Redesigning an antibody against a YCII-related domain

The starting design is an antibody Fv, a heavy and a light variable domain, docked mainly against a helical stretch of a YCII-related domain-containing protein. Every structure and binding outcome here is computed, not measured.

Target: MFVISLTYKKPLADVELHLAAHIAYLDAYYAKGVFIASGRKVPRTGGVIFAKAESRAVLEAILQQDPFYIEDVVEFDVVEFVPTKAAPGLEQLIEVL

Starting design: VH: QVQLKESGPGLVAPSQSLSITCTVSGFSLTSYLVNWVRQPPGKGLEWLGMIDGLGYTAYNSALKSRLSISKDNSKSQVFLKMNSLHTDDTARYYCARSHSFILDYWGQGTTLTVSS VL: DIQMTQSPASLSASVGETVTITCRASGNIYDDLAWYQQKQGKSPQLLVYYADNLADGVPSRFSGSGSGTQYSLKINSLQPEDFGSYYCQHIDIYPYTFGGGTKLEIK

Predicted structure:
């Protein structure tokens, strides 16, 4: 499982310009079961995505399709981890793809 | 100089459709978003929707089924369409530019009256 | 959707007084809030962005404050040119809803 930290490289004006396209991209990968959850950082400096993918290489190819990446609005920091515990009702996070 | 100017039909009958044009100058529609906001007489502001540089849109949830926003980048024009007009759609309609999510430049607005 | 509740709906005050207008959001908006002034017959104009930053050219007698769900616009030493309507707007997540407005009348 992966945690992806997106950090804005450009001002909020450029973020705003591409935000709707980025949301459409997220929705596509939610529908495919790759993205699990996502949200905006506090303060508004970027975002976070939780994802399941077969490998880091597969995930990075998916991340390169992000309009924010294409327009050089963000940089990614990717952490892979093995989920060993989850809250009641979230046990699916422990399951392997 | 950044400017936005709305133009529309002024008076429309109920059940017909509205089309309002926002003509912009001093900025490119590929570099900034344009928002639509309306104000019924004596009432507050209501956000209607926006269109971004790539043509993606977001709409007011209550009005989404009746709204359409489009643009022509080469003509520097943004279009608001609203179907199935009611008398309570009578309002002043504004277009406004966003910069960093903030509506920094507004048009003067155009009045729409929906009346039989 | 985030709902914005603005109060008071109308306010009457004398020149030189200090007034405060409040906005409450139905959920945390993380300081993603703007204030606009609308003088009668005119388009709205930006006063404050991101809760507490004055827009260029706005007099220092205006100030924004707040966090979480509670935000305020304060006008010190009220001037005749300050009459009109004031609106808050959240800019957290679409749709970017406005407060109901406050009409400020000068005595």
């Amino acid at each position: 499982m992966f945690v992806i930290s997106l950090t804005y490289k450009k001002p909020l004006a450029d973020v705003e310009l591409h935000l709707a396209a980025h949301i459409a991209y997220l929705d596509a990968y939610y529908a495919k079961g790759v993205f699990i959850a996502s949200g905006r950082k506090v303060p508004r400096t970027g975002g976070v995505i939780f994802a399941k993918a077969e490998s880091r290489a597969v995930l990075e190819a998916i991340l390169q399709q992000d309009p924010f990446y294409i327009e050089d609005v963000v940089e990614f920091d990717v952490v892979e981890f093995v989920p060993t515990k989850a809250a009641p009702g979230l046990e699916q996070l422990i399951e392997v793809l | 100089q950044v400017q936005l100017k709305e133009s529309g039909p002024g008076l429309v009958a109920p059940s017909q459709s509205l089309s309002i044009t926002c003509t912009v100058s001093g900025f490119s529609l590929t570099s900034y978003l344009v928002n639509w906001v309306r104000q019924p007489p004596g009432k507050g502001l209501e956000w209607l929707g926006m269109i971004d540089g790539l043509g993606y849109t977001a709409y007011n949830s209550a009005l989404k089924s009746r709204l359409s926003i489009s643009k022509d980048n080469s003509k520097s024009q943004v279009f608001l369409k609203m179907n199935s007009l009611h008398t309570d759609d009578t309002a002043r309609y504004y277009c406004a530019r966003s910069h960093s999510f903030i509506l920094d430049y507004w048009g003067q607005g155009t009045t729409l009256t929906v009346s039989s | 959707d985030i709902q914005m509740t603005q109060s008071p709906a109308s306010l009457s005050a004398s020149v030189g007084e200090t007034v405060t207008i409040t906005c409450r959001a139905s959920g945390n908006i993380y300081d993603d809030l703007a204030w606009y002034q609308q003088k009668q017959g005119k388009s709205p104009q930006l006063l404050v962005y991101y809760a507490d930053n004055l827009a260029d050219g706005v007099p220092s007698r205006f100030s924004g404050s707040g966090s979480g769900t509670q935000y305020s616009l304060k006008i010190n030493s009220l001037q005749p040119e300050d009459f009109g309507s004031y609106y808050c707007q959240h800019i957290d997540i679409y749709p970017y809803t406005f407060g109901g407005g406050t009409k400020l009348e000068i005595k």

Numbering runs sequentially along each chain; antibody residues are marked heavy or light, and the rest are the target's. Heavy CDR-H3 lies against Leu12, Ala13, Glu16 and Leu19 and reaches Arg44, with heavy Ser98, Ser100 and Phe101 all hydrogen bonding to Glu16. Heavy Leu33 rests on Glu16 and Leu17, and heavy Tyr56 on Ala20 and Ala21. The light chain meets Arg40, Val42 and Arg44, forming salt bridges through light Asp32 and Asp92. Each candidate is made from, and compared with, the best design so far.

1. What does heavy Ala58→Met do to binding? Prediction: It enhances binding. Alanine at this CDR-H2 position makes no steady contact, while methionine reaches Ala20. A longer nonpolar side chain probably helps by covering exposed helix surface. The replacement is kept.

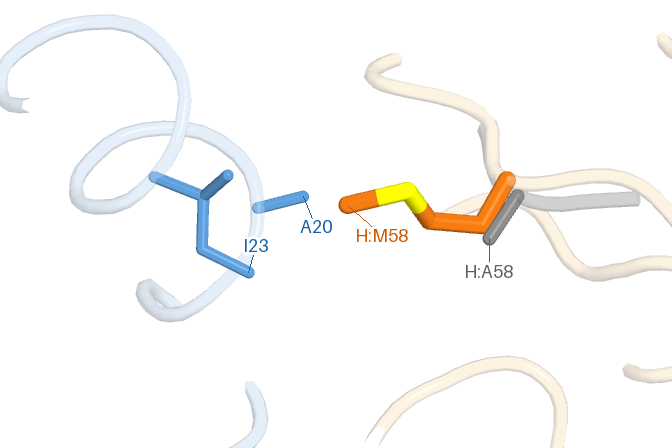
Heavy Ala58→Met near Ala20 and Ile23, with the old side chain gray, the new one orange and target residues blue. Each close-up shows one of several predicted models, with close polar atoms joined by dashes; a bond that most other predictions lack is treated as absent in the text.

2. Consider heavy Ser98→Asn with light Tyr30→Asn. Does the pair raise, lower or preserve binding? Prediction: It lowers it sharply. Heavy Ser98 had hydrogen bonded to Glu16, and light Tyr30, in CDR-L1, had rested on Val42. The candidate yields no reliable docked structure, and either replacement could be responsible.

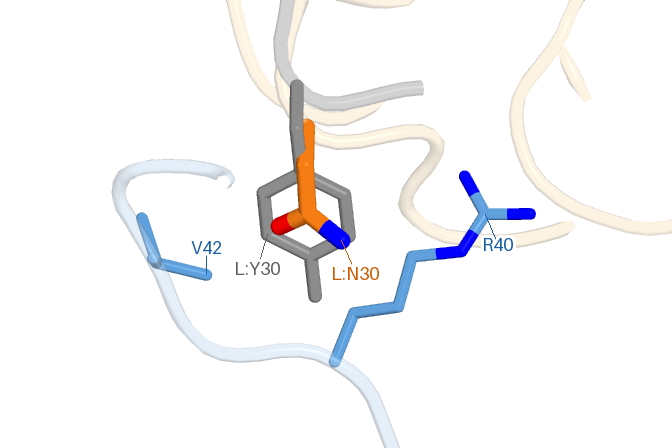
Light Tyr30→Asn with the target's Arg40 and Val42.

3. Is heavy Ser98→Lys a gain, a loss or neutral for binding? Prediction: A large loss. Again the complex cannot be modelled with confidence. Lysine might seem a natural partner for Glu16, but serine's short hydrogen bond probably depends on a close fit that a long, charged side chain cannot match.

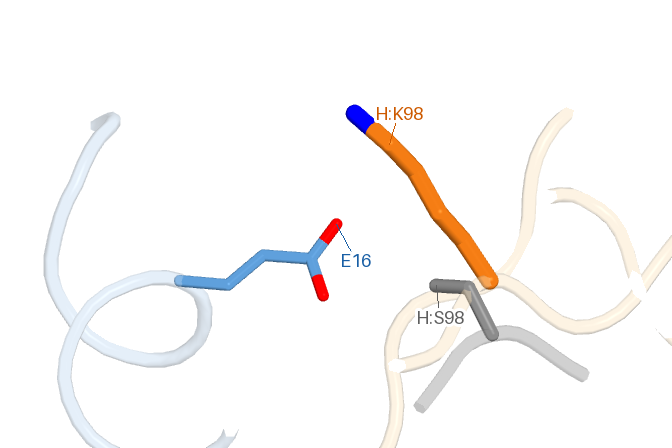
Heavy Ser98→Lys beside the target's Glu16.

4. How would you describe the impact of heavy Leu33→Val with light Ile91→Ser? Prediction: Strongly positive, most likely. In CDR-H1, valine keeps leucine's contacts with Glu16 and Leu17. In CDR-L3, serine gives up a backbone hydrogen bond to Arg44 and only grazes it. The gains come in CDR-H2: heavy Met50 meets Ala20, heavy Leu54 meets His18, and heavy Asp52 hydrogen bonds to the Ala21 backbone. Smaller side chains may let the antibody settle closer, though neither replacement can be credited alone. Both are carried forward.

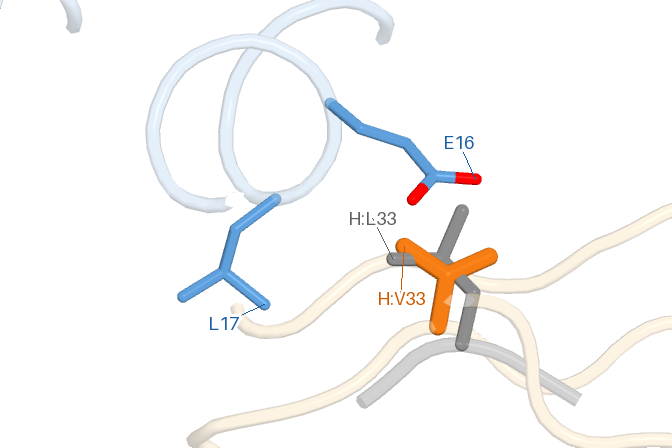
Heavy Leu33→Val with the target's Glu16 and Leu17.

5. Could you tell me whether heavy Leu54→Gly is likely to hurt the interaction? Prediction: No, it probably stays about the same. Glycine loses the contact with His18, and the bond from heavy Asp52 to Ala21 goes too. The contacts do not explain why this costs so little. Leucine stays.

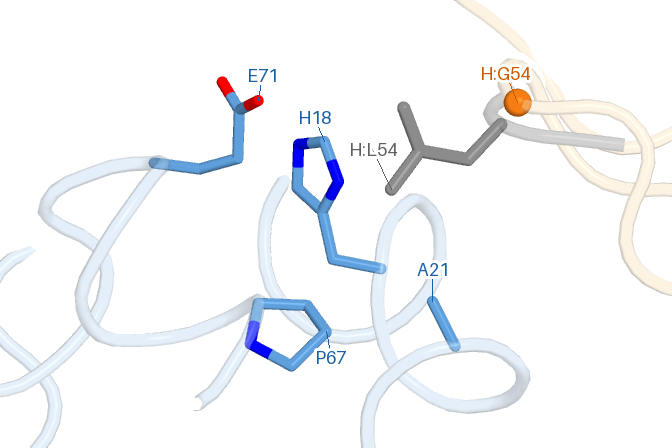
Heavy Leu54→Gly near His18, Ala21, Pro67 and Glu71.

6. What do heavy Leu54→Ile and heavy Ser98→Gly together do to binding? Prediction: They impair it severely. Isoleucine leaves His18 and just brushes Ala21, and heavy Asp52 loses its bond to Ala21. Glycine has no hydroxyl to offer Glu16 and hardly contacts it. That missing hydrogen bond is a plausible cause, but isoleucine's shape may contribute.

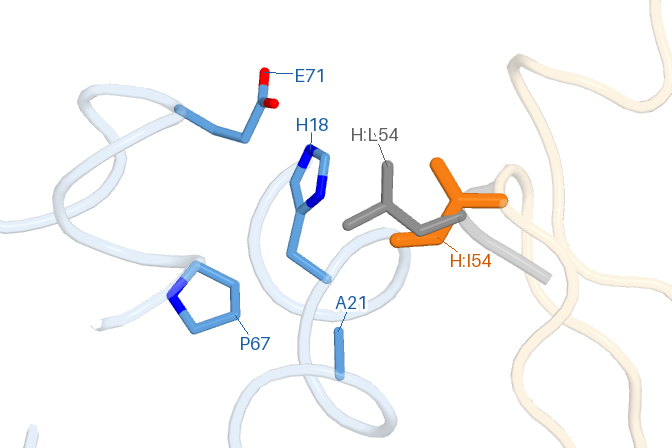
Heavy Leu54→Ile near His18, Ala21, Pro67 and Glu71.

7. Consider light Ile93→Ser. Does it raise, lower or preserve binding? Prediction: It roughly preserves it. Neither side chain at this CDR-L3 position makes steady contact with the target, so trading a nonpolar group for a polar one presumably matters little. Isoleucine is retained.

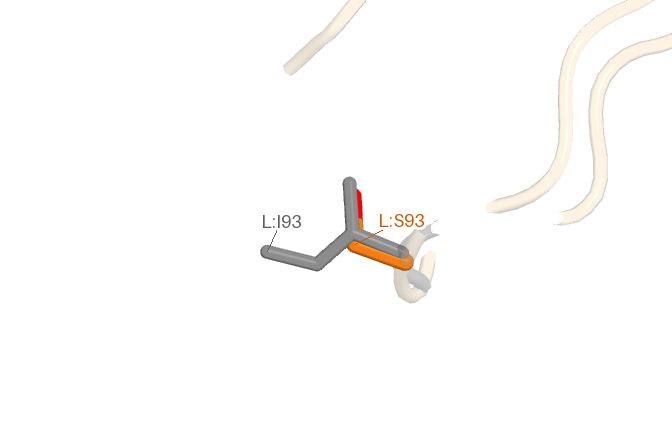
Light Ile93→Ser, with no target residue close enough to draw.

8. Would you label heavy Ser100→Met a gain, a loss or neutral? Prediction: A loss. Methionine keeps the contact with Leu12 and the backbone bond to Glu16, but replaces serine's hydrogen bond to the Ala13 backbone with simple packing. Extra nonpolar surface apparently does not repay a well-placed hydroxyl. Serine stays.

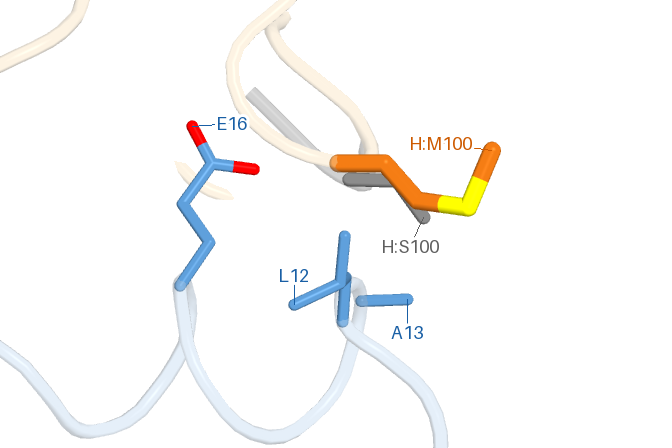
Heavy Ser100→Met with Leu12, Ala13 and Glu16.

9. How would you describe the impact of light Asp92→Ser with light Tyr94→Lys? Prediction: Negative, most likely. Serine keeps the backbone hydrogen bond to Arg40 but cannot form the salt bridge. Tyrosine had covered Leu19 and Ile23, a nonpolar patch ill suited to a charge, and lysine makes no steady contact. Heavy Met58 also loses Ile23, and heavy Phe101 loses Val15. This candidate alone cannot separate the two replacements.

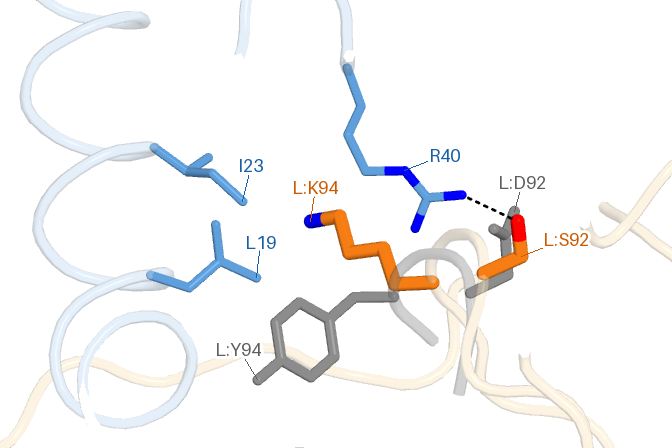
Light Asp92→Ser and Tyr94→Lys with Leu19, Ile23 and Arg40.

10. Is heavy Thr30→Ile with heavy Phe101→Tyr likely to hurt the interaction? Prediction: Yes, it likely does. Heavy position 30, in CDR-H1, only skims Leu17 either way. Tyrosine keeps most of phenylalanine's contacts and adds a hydrogen bond to the Glu16 backbone, but loses Val15, while light Tyr94 loses Ile23. The hydroxyl may nudge the ring out of place, though isoleucine cannot be ruled out.

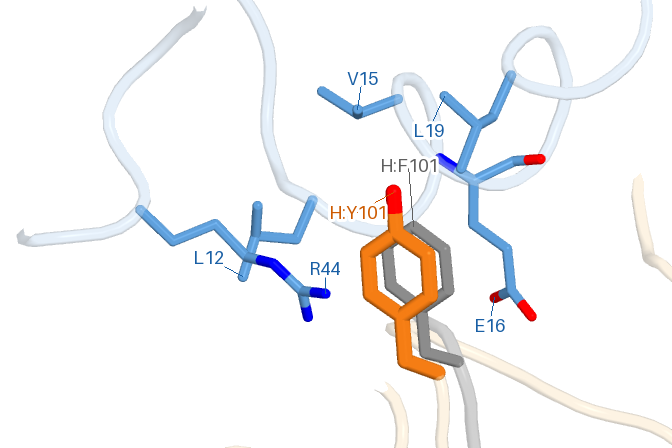
Heavy Phe101→Tyr among Leu12, Val15, Glu16, Leu19 and Arg44.

11. What does heavy Gly53→Leu do to binding? Prediction: It impairs it badly. Glycine, in CDR-H2, scarcely reaches Leu17, whereas leucine presses against Leu17 and His18, and light Asp32 gains contact with Arg44. But heavy Asp52 loses its bond to Ala21, heavy Leu54 loses His18, and heavy Met58 loses Ala20. Leucine seems to win its contacts by displacing its neighbors.

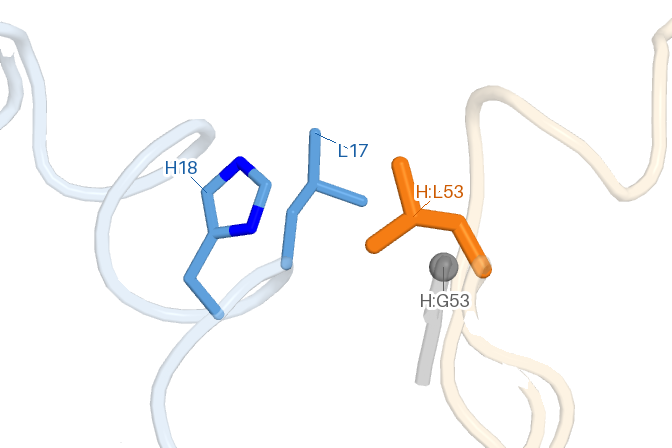
Heavy Gly53→Leu with Leu17 and His18.

12. Consider heavy Gly53→Asn with light Asp92→Trp. Does the pair raise, lower or preserve binding? Prediction: It lowers it greatly. Asparagine lies against Leu17. Tryptophan lies against Arg40, keeping the backbone bond without the salt bridge, and light Asp32 gains contact with Arg44. Meanwhile heavy Val33, Met50 and Asp52 lose their holds on Leu17, Ala20 and Ala21, respectively. Either larger side chain could be shifting the fit.

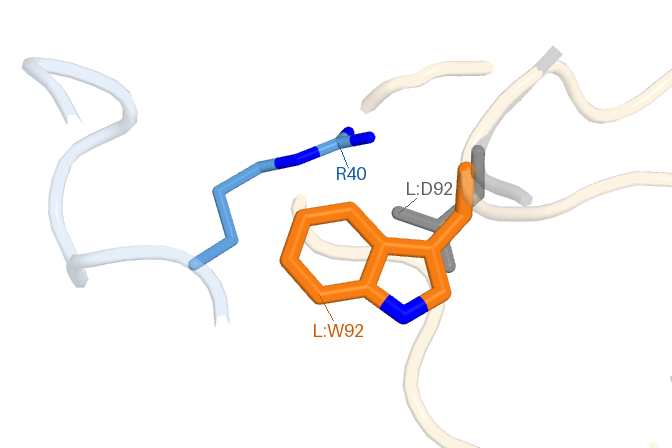
Light Asp92→Trp beside the target's Arg40.

13. Is heavy Met58→Val with heavy Phe101→Arg a gain, a loss or neutral? Prediction: A large loss. No dependable binding arrangement emerges. Valine may be too short to cover Ala20 and Ile23 as methionine does, and arginine would bring positive charge to a largely nonpolar site beside Arg44. Their separate effects are unknown.

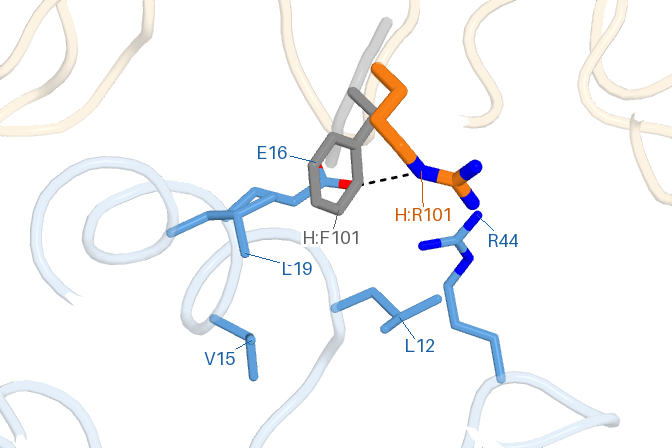
Heavy Phe101→Arg with Leu12, Val15, Glu16, Leu19 and Arg44.

14. How would you describe the impact of heavy Leu54→Val? Prediction: Negative, most likely. Valine only grazes His18 and Ala21, and heavy Asp52 loses its bond to Ala21. Glycine gave up that bond and the His18 contact at little cost, so the trouble may be shape: valine, like isoleucine, branches close to the backbone and could strain this loop.

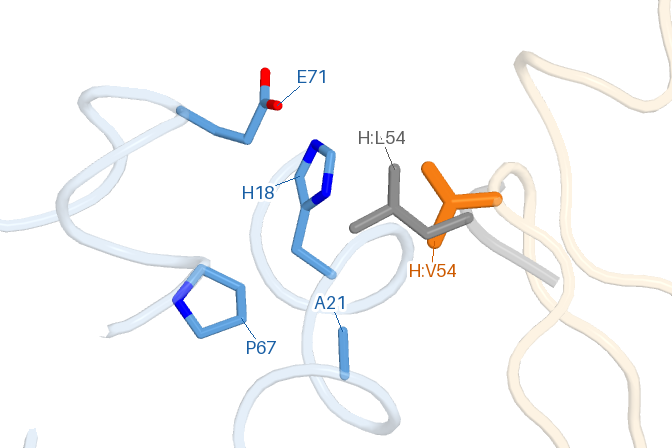
Heavy Leu54→Val near His18, Ala21, Pro67 and Glu71.

15. Could you tell me whether light Asp92→Ser alone is likely to hurt the interaction? Prediction: No, it should actually help. The salt bridge to Arg40 goes, the backbone bond remains, and heavy Leu54 gains contact with Ala21. The contacts do not fully explain the benefit, though an exposed salt bridge can be worth little. The result points to light Tyr94→Lys as the problem in candidate 9. Serine is kept.

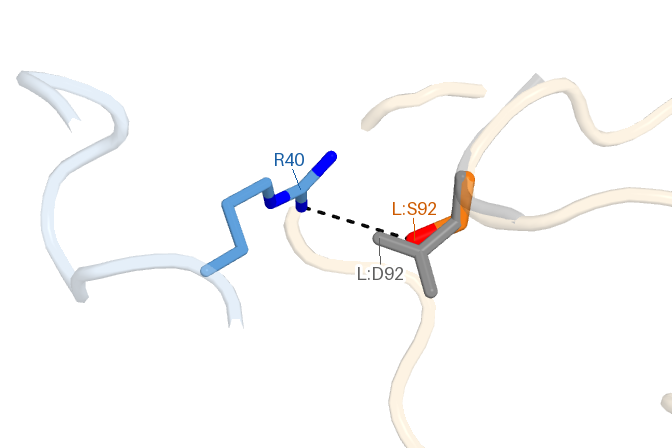
Light Asp92→Ser beside the target's Arg40.

16. What does heavy Gly53→Arg do to binding? Prediction: It enhances binding. In the best design so far, this glycine now makes a backbone-to-backbone hydrogen bond with Leu17. Arginine preserves it, packs against Leu17, hydrogen bonds to His18 and forms a salt bridge with Glu71. Unlike leucine or asparagine, it probably has the length and charge to reach these polar partners without unseating the loop, although those two were tried before light Ser92 was in place. Arginine is carried forward.

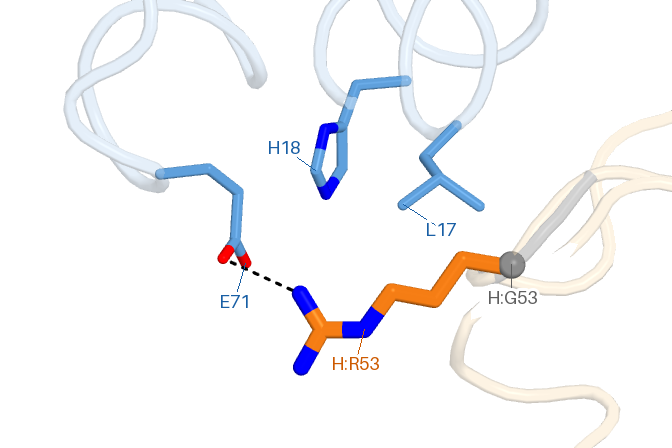
Heavy Gly53→Arg with Leu17, His18 and Glu71.

17. Consider heavy Phe101→Asp. Does it raise, lower or preserve binding? Prediction: It lowers it sharply. Phenylalanine touches Leu12, Val15, Glu16, Leu19 and Arg44, while the aspartate candidate cannot be confidently placed on the target. Removing the ring and putting a negative charge near Glu16 probably outweighs any attraction to Arg44.

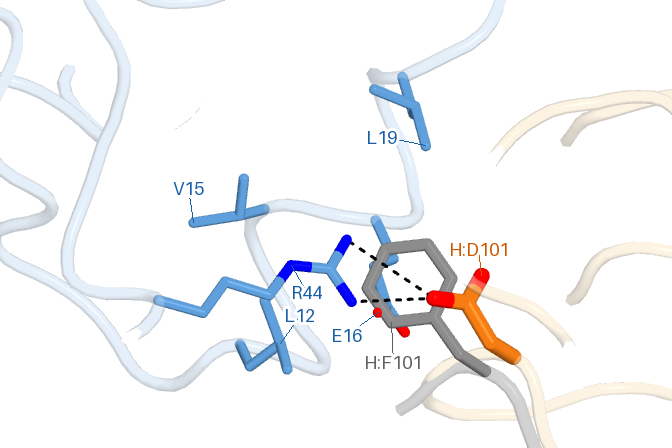
Heavy Phe101→Asp with Leu12, Val15, Glu16, Leu19 and Arg44.

The best design overall is candidate 16, carrying heavy Leu33→Val, Gly53→Arg and Ala58→Met, and light Ile91→Ser and Asp92→Ser. Its interface is modelled with confidence, and it is predicted to bind far better than the start.

Final design: VH: QVQLKESGPGLVAPSQSLSITCTVSGFSLTSYVVNWVRQPPGKGLEWLGMIDRLGYTMYNSALKSRLSISKDNSKSQVFLKMNSLHTDDTARYYCARSHSFILDYWGQGTTLTVSS VL: DIQMTQSPASLSASVGETVTITCRASGNIYDDLAWYQQKQGKSPQLLVYYADNLADGVPSRFSGSGSGTQYSLKINSLQPEDFGSYYCQHSSIYPYTFGGGTKLEIK

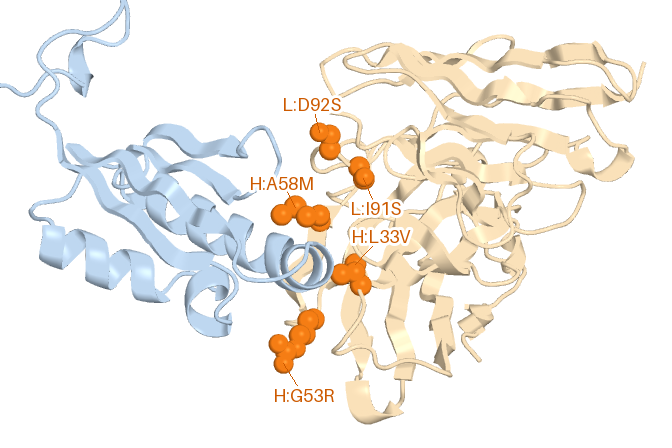
The final complex, with the target pale blue, the antibody pale orange and side chains that differ from the start shown as orange spheres.

So what does this target want? Around Glu16, the predictions favor small hydroxyl side chains at heavy 98 and 100, and phenylalanine at heavy 101 against Leu12, Val15 and Leu19. Farther along the helix, they favor methionine at heavy 58 and tyrosine at light 94 to cover Leu19, Ala20 and Ile23, with a long, positive arginine at heavy 53 reaching His18 and Glu71. Heavy Val33 and light Ser91 are favored as a pair. At Arg40, serine at light 92 keeps the backbone bond, while light Asp32 supplies the salt bridge.

The predictions argue against charge at heavy 98, heavy 101 or light 94, methionine at heavy 100, leucine at heavy 53, and branching near the backbone at heavy 54. An added contact is expected to help most when the surrounding ones survive it.